Interviewer: Which surface of the target does this antibody cover?

Designer: The target is an HTH arsR-type domain-containing protein. The antibody's paired variable domains lie across several helices, their adjoining loops and a little neighbouring strand, where charged side chains mix with histidines and hydrophobic residues.

Interviewer: Here is the target sequence: MGCRPSMGSSMQPITPLWEAAEATSVKLRAYAQRQRLMILINLLHGELSVHQLDDATHIGQPALSQQLAMLRSAQLVDSRREAKHVIYSLANDEVRNCVKQIETMFFTA

And here is the starting antibody: VH: EVQLLESGGGLVQPGGSLRLSCAASGLTFSKYMTTWVRQAPGKGLEWVSGISSRRGDTYYADSVKGRFTISRDNSKNTLYLQMNSLRAEDTAVYYCAKSLYASSPFDYWGQGTLVTVSS VL: DIQMTQSPSSLSASVGDRVTITCRSSQGGSNSLAWYQQKPEKAPQSLIYAGDILQSGVPSRFSGSGSGTDFTLTISNLQPEDFATYYCQQSKNGLRTFGGGTKVEIK

Backbone model:
Amino acid sequence: MGCRPSMGSSMQPITPLWEAAEATSVKLRAYAQRQRLMILINLLHGELSVHQLDDATHIGQPALSQQLAMLRSAQLVDSRREAKHVIYSLANDEVRNCVKQIETMFFTA
Amino acid sequence: EVQLLESGGGLVQPGGSLRLSCAASGLTFSKYMTTWVRQAPGKGLEWVSGISSRRGDTYYADSVKGRFTISRDNSKNTLYLQMNSLRAEDTAVYYCAKSLYASSPFDYWGQGTLVTVSS
Amino acid sequence: DIQMTQSPSSLSASVGDRVTITCRSSQGGSNSLAWYQQKPEKAPQSLIYAGDILQSGVPSRFSGSGSGTDFTLTISNLQPEDFATYYCQQSKNGLRTFGGGTKVEIK
């Protein structure tokens, strides 16, 4: 269940293995960057505003906004406005399980 | 080995002031969200105040806002809580603690220092 | 600030029992919900974070569940070392709120 790609609502078994592997690879590359991993691990532990993410990850602007845009485009995070703040969270349970597995397997802290 | 050691507790009259200190060894406070949590005798845990890792943004429970000030001296690796206008309901053991990530649970705690506010 | 209502305030159980503790938040934000165990005269220890993820070294008889505003800690096959006070905690907007606690006593 963990880091499985979404195959959508169409008939997925007709997709050749090569095409499924390519789609999976693209999604995995969205996770596999130092700054994006730092953002995702923080969001596993709770939703955060952009300001709080900057504090926690030490990424700085404009890089933080660029990485958040990449994560949002890859459907790994969602955002919402709450009062004056934009709050980020992991997009869904599939993403949450993937980030949880990454933390468990590779992060020692 | 990570150790957090609180000091500065004691007996104070209502309206008085105290400053608590928490010295850390084995970790660098500025890398983590750090916090004060208190527990009145025989009662539950109450989060009091926190300070963010890099930027040093401060957060306060409503019960202490305006009376308590959290601060951090990175050169001394020490967290402080300045407590002013103390009330009897501030009587508690005060713990310093830190979390690994901004919203994660507190994974290291000190042993606590007792503050008693009474006439 | 967020209000956290934890129940029951205490319960008595026997070794081997399954016990359930609940925590209700006045606001959503469930992915930051944590559970702590505290023994007398000791600082609390984290058991569960992010609602349902066990801290390293925590026995699998502990489990967390829930979403939205309602959360549950379950201890299956209660052991002598599990008699303690349990607290939930939620983090939102830089603020933390603990529940009132549940004392689990041996019967």
């Amino acid at each position: 269940m963990g880091c499985r790609p979404s195959m959508g609502s169409s008939m997925q078994p007709i997709t050749p293995l090569w095409e499924a592997a390519e789609a999976t690879s693209v999604k995995l590359r969205a996770y596999a960057q130092r700054q994006r991993l730092m953002i995702l691990i923080n969001l596993l532990h709770g939703e955060l505003s952009v300001h709080q993410l900057d504090d926690a990850t030490h990424i700085g602007q404009p890089a933080l906004s660029q990485q958040l845009a990449m994560l949002r485009s890859a459907q790994l995070v969602d955002s919402r406005r709450e009062a004056k703040h934009v709050i980020y969270s992991l997009a869904n349970d599939e993403v949450r399980n993937c980030v949880k597995q990454i933390e468990t397997m590779f992060f020692t802290a | 080995e990570v150790q957090l050691l609180e000091s500065g507790g004691g007996l104070v009259q209502p309206g008085g002031s105290l400053r608590l200190s928490c010295a850390a060894s084995g970790l660098t406070f500025s890398k983590y969200m750090t916090t004060w949590v208190r527990q009145a005798p025989g009662k539950g845990l109450e989060w009091v105040s926190g300070i963010s890792s890099r930027r040093g943004d401060t957060y306060y429970a409503d019960s202490v806002k305006g009376r308590f000030t959290i601060s951090r001296d990175n050169s001394k690796n020490t967290l402080y809580l300045q407590m002013n206008s103390l009330r009897a309901e501030d009587t508690a053991v005060y713990y310093c603690a830190k979390s690994l990530y901004a919203s994660s649970p507190f994974d290291y705690w000190g042993q606590g220092t007792l503050v008693t506010v009474s006439s | 600030d967020i209000q956290m209502t934890q129940s029951p305030s205490s319960l008595s159980a026997s070794v081997g029992d399954r016990v359930t503790i609940t925590c209700r938040s006045s606001q959503g934000g469930s992915n930051s919900l944590a559970w702590y165990q505290q023994k007398p005269e000791k600082a609390p220890q984290s058991l569960i974070y992010a609602g349902d993820i066990l801290q390293s070294g925590v026995p699998s008889r502990f489990s967390g569940s829930g979403s939205g505003t309602d959360f549950t800690l379950t201890i299956s096959n209660l052991q002598p070392e599990d008699f303690a006070t349990y607290y939930c905690q939620q983090s939102k907007n830089g603020l933390r709120t603990f529940g009132g606690g549940t004392k689990v006593e041996i019967k």

How should I read what follows?

Designer: All structures and binding outcomes are computed predictions, not laboratory measurements. Antibody residues are marked heavy or light and numbered sequentially along each chain; all others belong to the target. Each step makes one swap in the parent, the best design so far.

Interviewer: What is the expected binding outcome of heavy Ser53→Asp?

Designer: Diminished binding is predicted. The serine hydrogen-bonds to both the side chain and backbone of target Asp55. The variant cannot be placed reliably on the target, so its contacts are unknown, but repulsion between neighbouring carboxylates is a plausible cause.

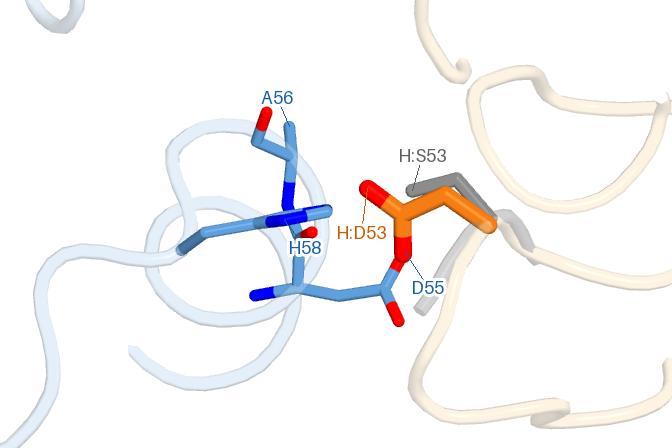
Heavy Ser53→Asp is laid onto the parent's pose, with the old side chain gray, the new one orange, and target Asp55, Ala56 and His58 blue. Each close-up shows one of several predicted models, with close polar atoms joined by dashes; the text goes by what most predictions agree on, which may be fewer bonds.

Interviewer: Would heavy Ala102→Leu leave the antibody binding any differently from the parent?

Designer: Yes, more weakly, by prediction. Alanine rests against target Leu48. Leucine keeps that contact and reaches Gln52, while hydrogen bonds appear elsewhere. These gains don't explain the loss, though the site may have little room for bulk.

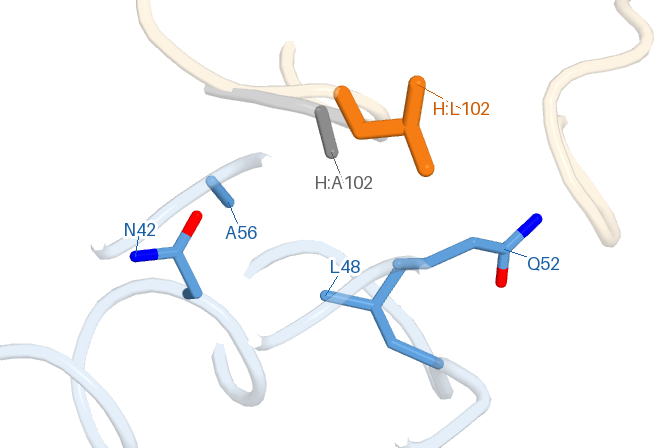
Heavy Ala102→Leu is shown with target Asn42, Leu48 and Gln52.

Interviewer: Would light Asn31→Leu be expected to bind less well than the parent?

Designer: Yes, weaker binding is predicted. Asparagine hydrogen-bonds to the backbone of target Leu43 and lies against Gly46. Leucine's side chain cannot form that bond and finds no lasting contact, which may account for the drop in this parent.

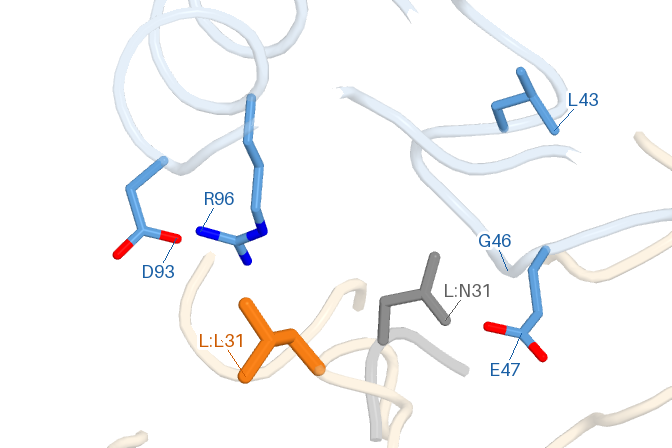
Light Asn31→Leu is shown with target Leu43, Gly46 and Arg96.

Interviewer: What is expected of heavy Asp57→Gln?

Designer: Binding is predicted to diminish. The aspartate sits near the like charge of target Asp55, but it also touches and hydrogen-bonds to His51. Glutamine holds no stable contact. Heavy Ser53 also loses a bond to Asp55, and heavy Arg55 its packing against His51. That network seems worth more than relieving the repulsion.

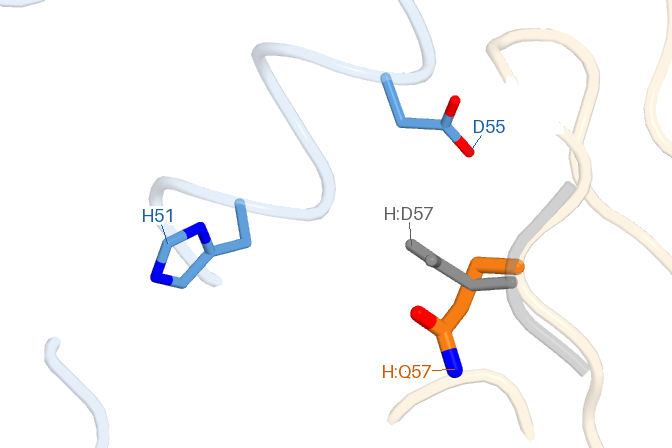
Heavy Asp57→Gln appears beside target His51 and Asp55.

Interviewer: Would heavy Arg55→Glu change binding?

Designer: Yes, it is predicted to be far weaker. Arginine lies against target His51 and Asp55, forms a salt bridge with Asp54, and bonds to Asp55 through its own backbone. The variant has no trustworthy pose; presumably these aspartates repel the added negative charge.

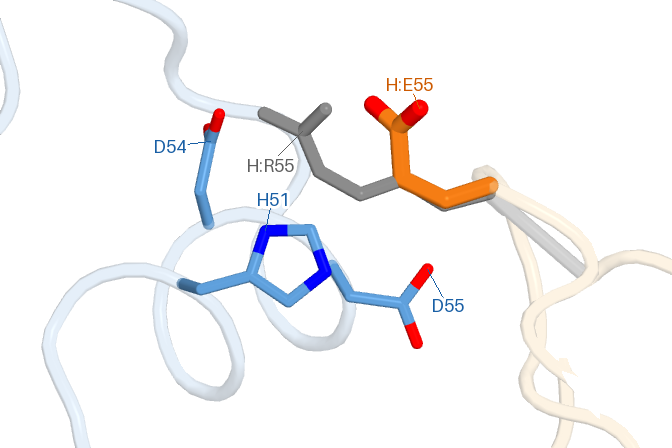
Heavy Arg55→Glu appears with target His51, Asp54 and Asp55.

Interviewer: Would light Tyr49→Arg be expected to bind less well?

Designer: No, better binding is predicted, and this becomes the parent. The tyrosine, a framework residue, touches target His45 and Glu103 and hydrogen-bonds to the latter. Arginine stays against His45, adds a hydrogen bond to it, and forms a salt bridge with Glu103. That pairing apparently outweighs the loss of heavy Asp57's packing on His51 and light Lys92's salt bridge with Glu82.

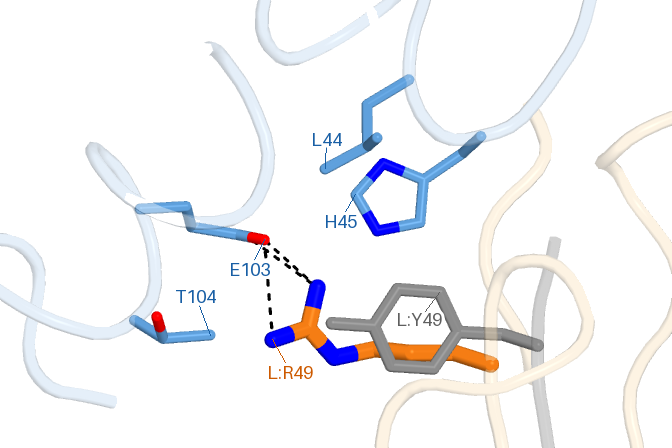
Light Tyr49→Arg is drawn with target His45 and Glu103.

Interviewer: What is the expected outcome of light Asn93→Asp?

Designer: Unchanged binding is expected, so the parent stays. Asparagine only grazes target Gln52 and Glu82, and aspartate only grazes Gln52. Neither seems engaged enough for the charge to matter.

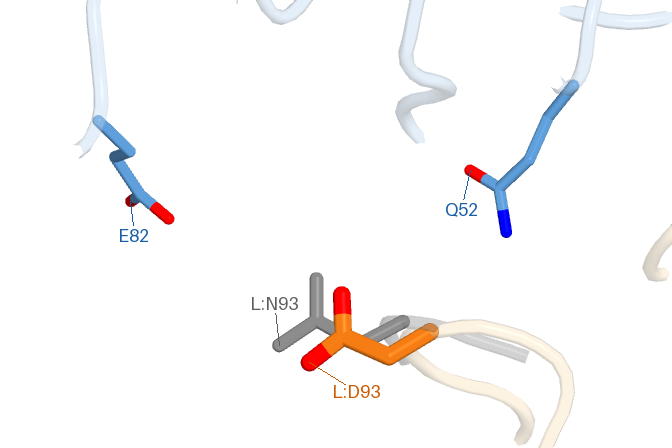
Light Asn93→Asp is drawn with target Gln52 and Glu82.

Interviewer: Would heavy Arg54→Lys bind any differently?

Designer: Essentially no differently, as modelled. Lysine preserves the salt bridge with target Asp54, the backbone hydrogen bond to Asp55, and the packing against Asp55 and His58. Heavy Ser53 gains a bond to His58. Either long, positive side chain appears to serve, and arginine stays.

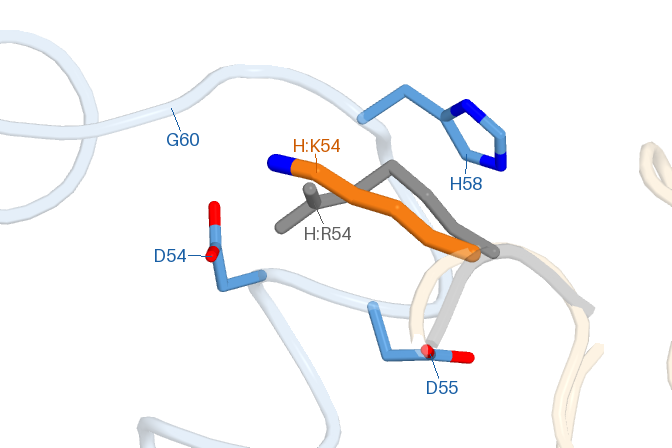
Heavy Arg54→Lys is shown with target Asp54, Asp55 and His58.

Interviewer: Is light Ser30→Glu expected to bind less well?

Designer: No, comparable binding is predicted. Serine has no persistent contact, while glutamate reaches target Glu47 and Ser89. Touching another acidic residue probably offers little, and the swap is not kept.

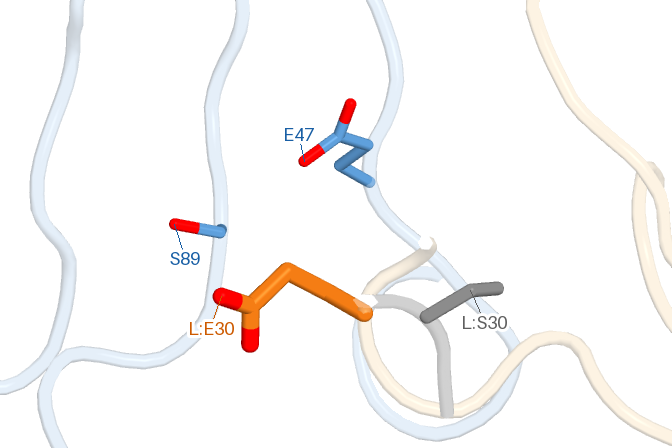
Light Ser30→Glu appears beside target Glu47 and Ser89.

Interviewer: What outcome is expected for heavy Tyr101→Met?

Designer: Greatly diminished binding is predicted. Both side chains sit against target Ile41, Asn42 and His45, and light Ser32 even gains contact with His45, so the contacts alone don't explain it. Perhaps a broad, rigid ring fits this surface in a way that flexible methionine cannot.

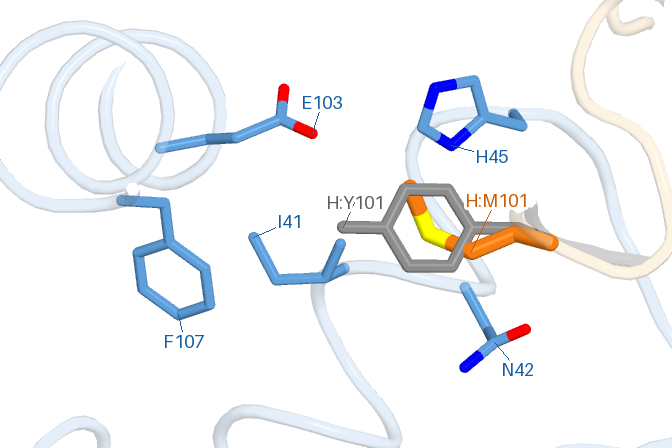
Heavy Tyr101→Met is shown with target Ile41, Asn42 and His45.

Interviewer: Would heavy Arg55→Lys make a difference to binding?

Designer: Essentially none is predicted, and the parent stands. Lysine retains the salt bridge to target Asp54 and the backbone bond to Asp55, lying along both residues and His51. It seems to do much the same job as arginine.

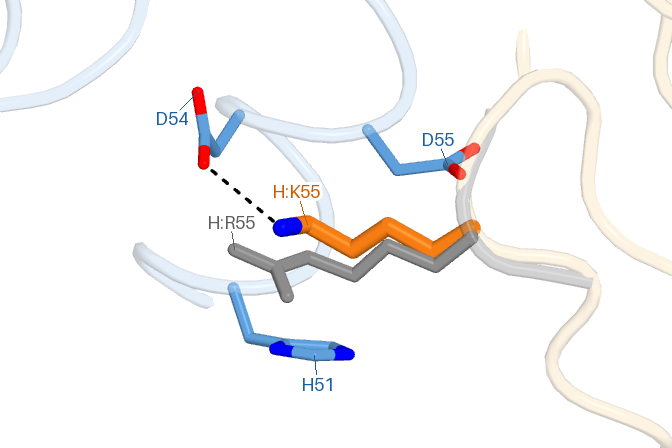
Heavy Arg55→Lys is drawn with target His51, Asp54 and Asp55.

Interviewer: Would heavy Arg55→Tyr be expected to bind less well than the parent?

Designer: No, better binding is predicted, and the swap is carried forward. Tyrosine replaces the salt bridge to target Asp54 with a hydrogen bond, keeps the backbone bond to Asp55, and covers His51, Asp54 and Asp55. Heavy Ser53 trades some of its bonding to Asp55 for a bond to His58. Positive charge seems dispensable here, and a ring may fit this patch better.

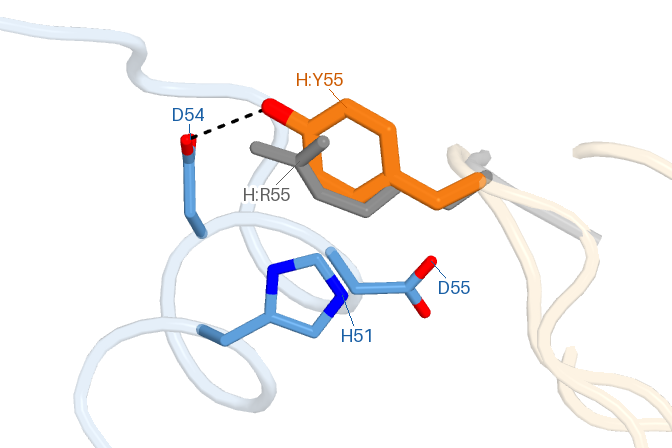
Heavy Arg55→Tyr is shown with target His51, Asp54 and Asp55.

Interviewer: What is the expected outcome of heavy Ser103→Gln?

Designer: Binding is predicted to stay about the same. Serine touches target His45. Glutamine also reaches Leu48 and hydrogen-bonds to the backbone of Glu47. The cost of ordering a longer side chain may cancel those gains, and serine remains.

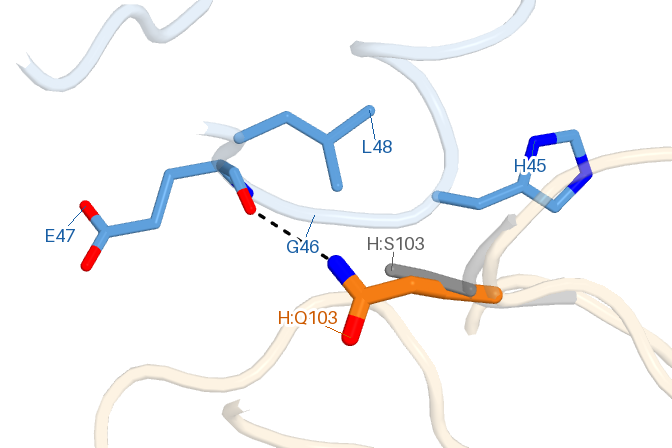
Heavy Ser103→Gln appears with target His45, Glu47 and Leu48.

Interviewer: Would heavy Tyr55→Phe leave binding any different?

Designer: No, it is computed to be about the same. Removing the hydroxyl removes the hydrogen bond to target Asp54, but the ring still covers His51, Asp54 and Asp55. This suggests that tyrosine's advantage comes mainly from its ring. The parent keeps tyrosine.

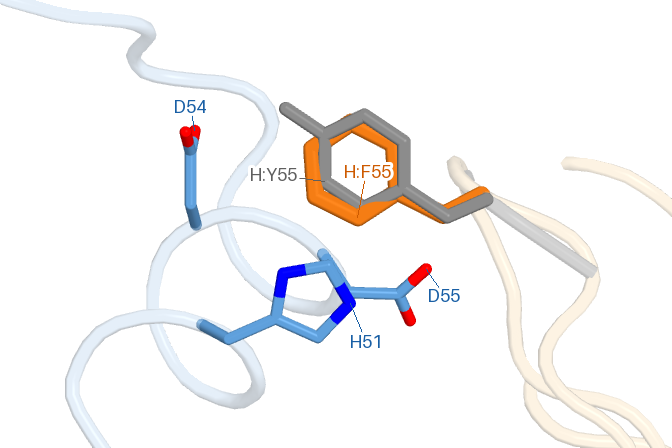
Heavy Tyr55→Phe appears beside target His51, Asp54 and Asp55.

Interviewer: Is light Asn31→Phe expected to bind less well?

Designer: No, comparable binding is predicted. In this parent, asparagine hydrogen-bonds to target Arg96. Phenylalanine leans against that arginine instead, apparently an even trade, and is not adopted.

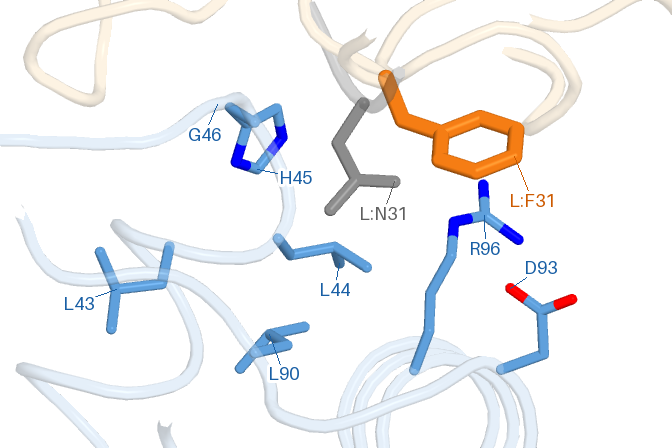
Light Asn31→Phe is drawn with target Leu43, Gly46 and Arg96.

Interviewer: What is the expected outcome of light Gly94→Thr?

Designer: Unchanged binding is predicted, and glycine stays. It scarcely reaches target Gln52, whereas threonine rests against it. Heavy Arg54 also gains a backbone-to-backbone bond with Asp55. These additions seem too modest to matter.

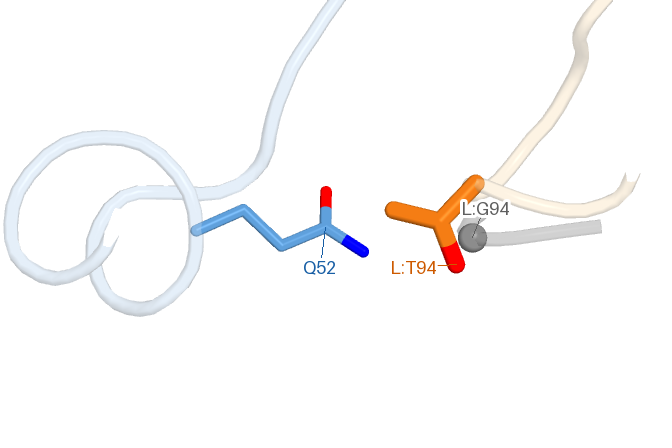
Light Gly94→Thr is shown beside target Gln52.

Interviewer: Would light Asn31→Leu change binding on the current parent?

Designer: Essentially no change is predicted, so asparagine stays. Leucine gives up the bond to target Arg96 and merely brushes that residue and the stretch from Leu43 to Gly46. The same swap is unfavourable in the starting design, where asparagine bonds to the Leu43 backbone, so its cost seems to depend on the surrounding interface.

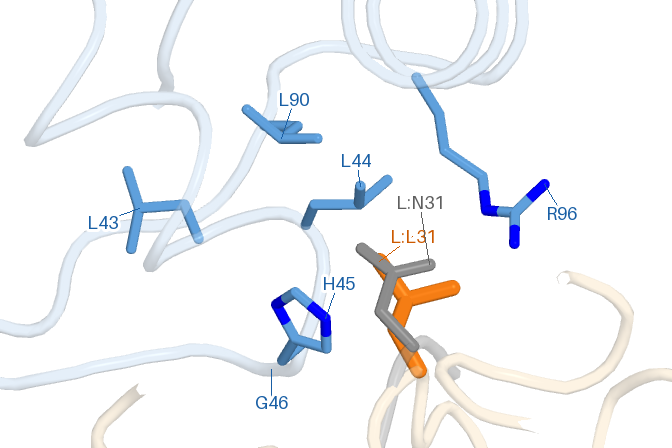
Light Asn31→Leu appears with target Leu43, Leu44, His45, Gly46 and Arg96.

Interviewer: Would light Asn93→Leu be expected to bind less well than the parent?

Designer: No, better binding is predicted, and the swap is kept. Asparagine only skims target Gln52. Leucine settles against Glu47, Leu48, Gln52 and Ile87, and its backbone hydrogen-bonds to Gln52. Heavy Tyr59 gains a bond to that glutamine too. Leu48 and Ile87 probably offer a hydrophobic patch that asparagine and aspartate leave unused.

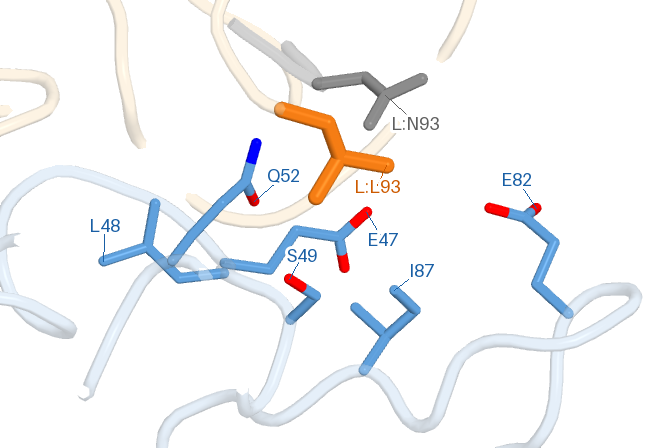
Light Asn93→Leu is drawn with target Glu47, Leu48, Gln52 and Ile87.

Interviewer: Which design comes out best overall?

Designer: The one carrying light Tyr49→Arg/heavy Arg55→Tyr/light Asn93→Leu. It is predicted to bind far better than the starting antibody, with a confidently modelled interface.

Its sequence is: VH: EVQLLESGGGLVQPGGSLRLSCAASGLTFSKYMTTWVRQAPGKGLEWVSGISSRYGDTYYADSVKGRFTISRDNSKNTLYLQMNSLRAEDTAVYYCAKSLYASSPFDYWGQGTLVTVSS VL: DIQMTQSPSSLSASVGDRVTITCRSSQGGSNSLAWYQQKPEKAPQSLIRAGDILQSGVPSRFSGSGSGTDFTLTISNLQPEDFATYYCQQSKLGLRTFGGGTKVEIK

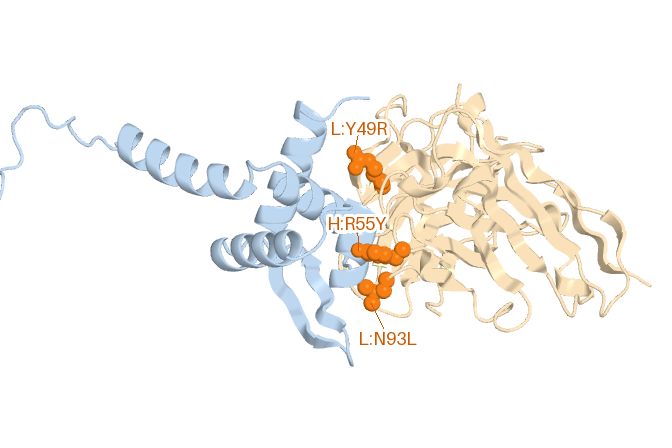
The whole final complex shows the target in pale blue and the antibody in pale orange, with light Arg49, heavy Tyr55 and light Leu93 as orange spheres.

Interviewer: So what does this target want from a binder?

Designer: Around target His51, Asp54 and Asp55, the predictions favour a ring at heavy 55, arginine or lysine at heavy 54, and the hydrogen bonds of heavy Ser52, Ser53 and Asp57. Around target His45, they favour aromatic heavy Tyr101 and a light Arg49 that also pairs with Glu103. Nearby, light Asp52 forms salt bridges with target Arg96 and Lys100, though no swap tests it. Over target Leu48, they favour a small residue at heavy 102 and a leucine at light 93 that also reaches Ile87.

They argue against acids at heavy 53 or 55, methionine in place of the ring at heavy 101, and glutamine at heavy 57. Extra contacts at light 30, light 94 or heavy 103 bring no predicted gain, so a suitable shape and chemistry appear to matter more than simply touching more of the target.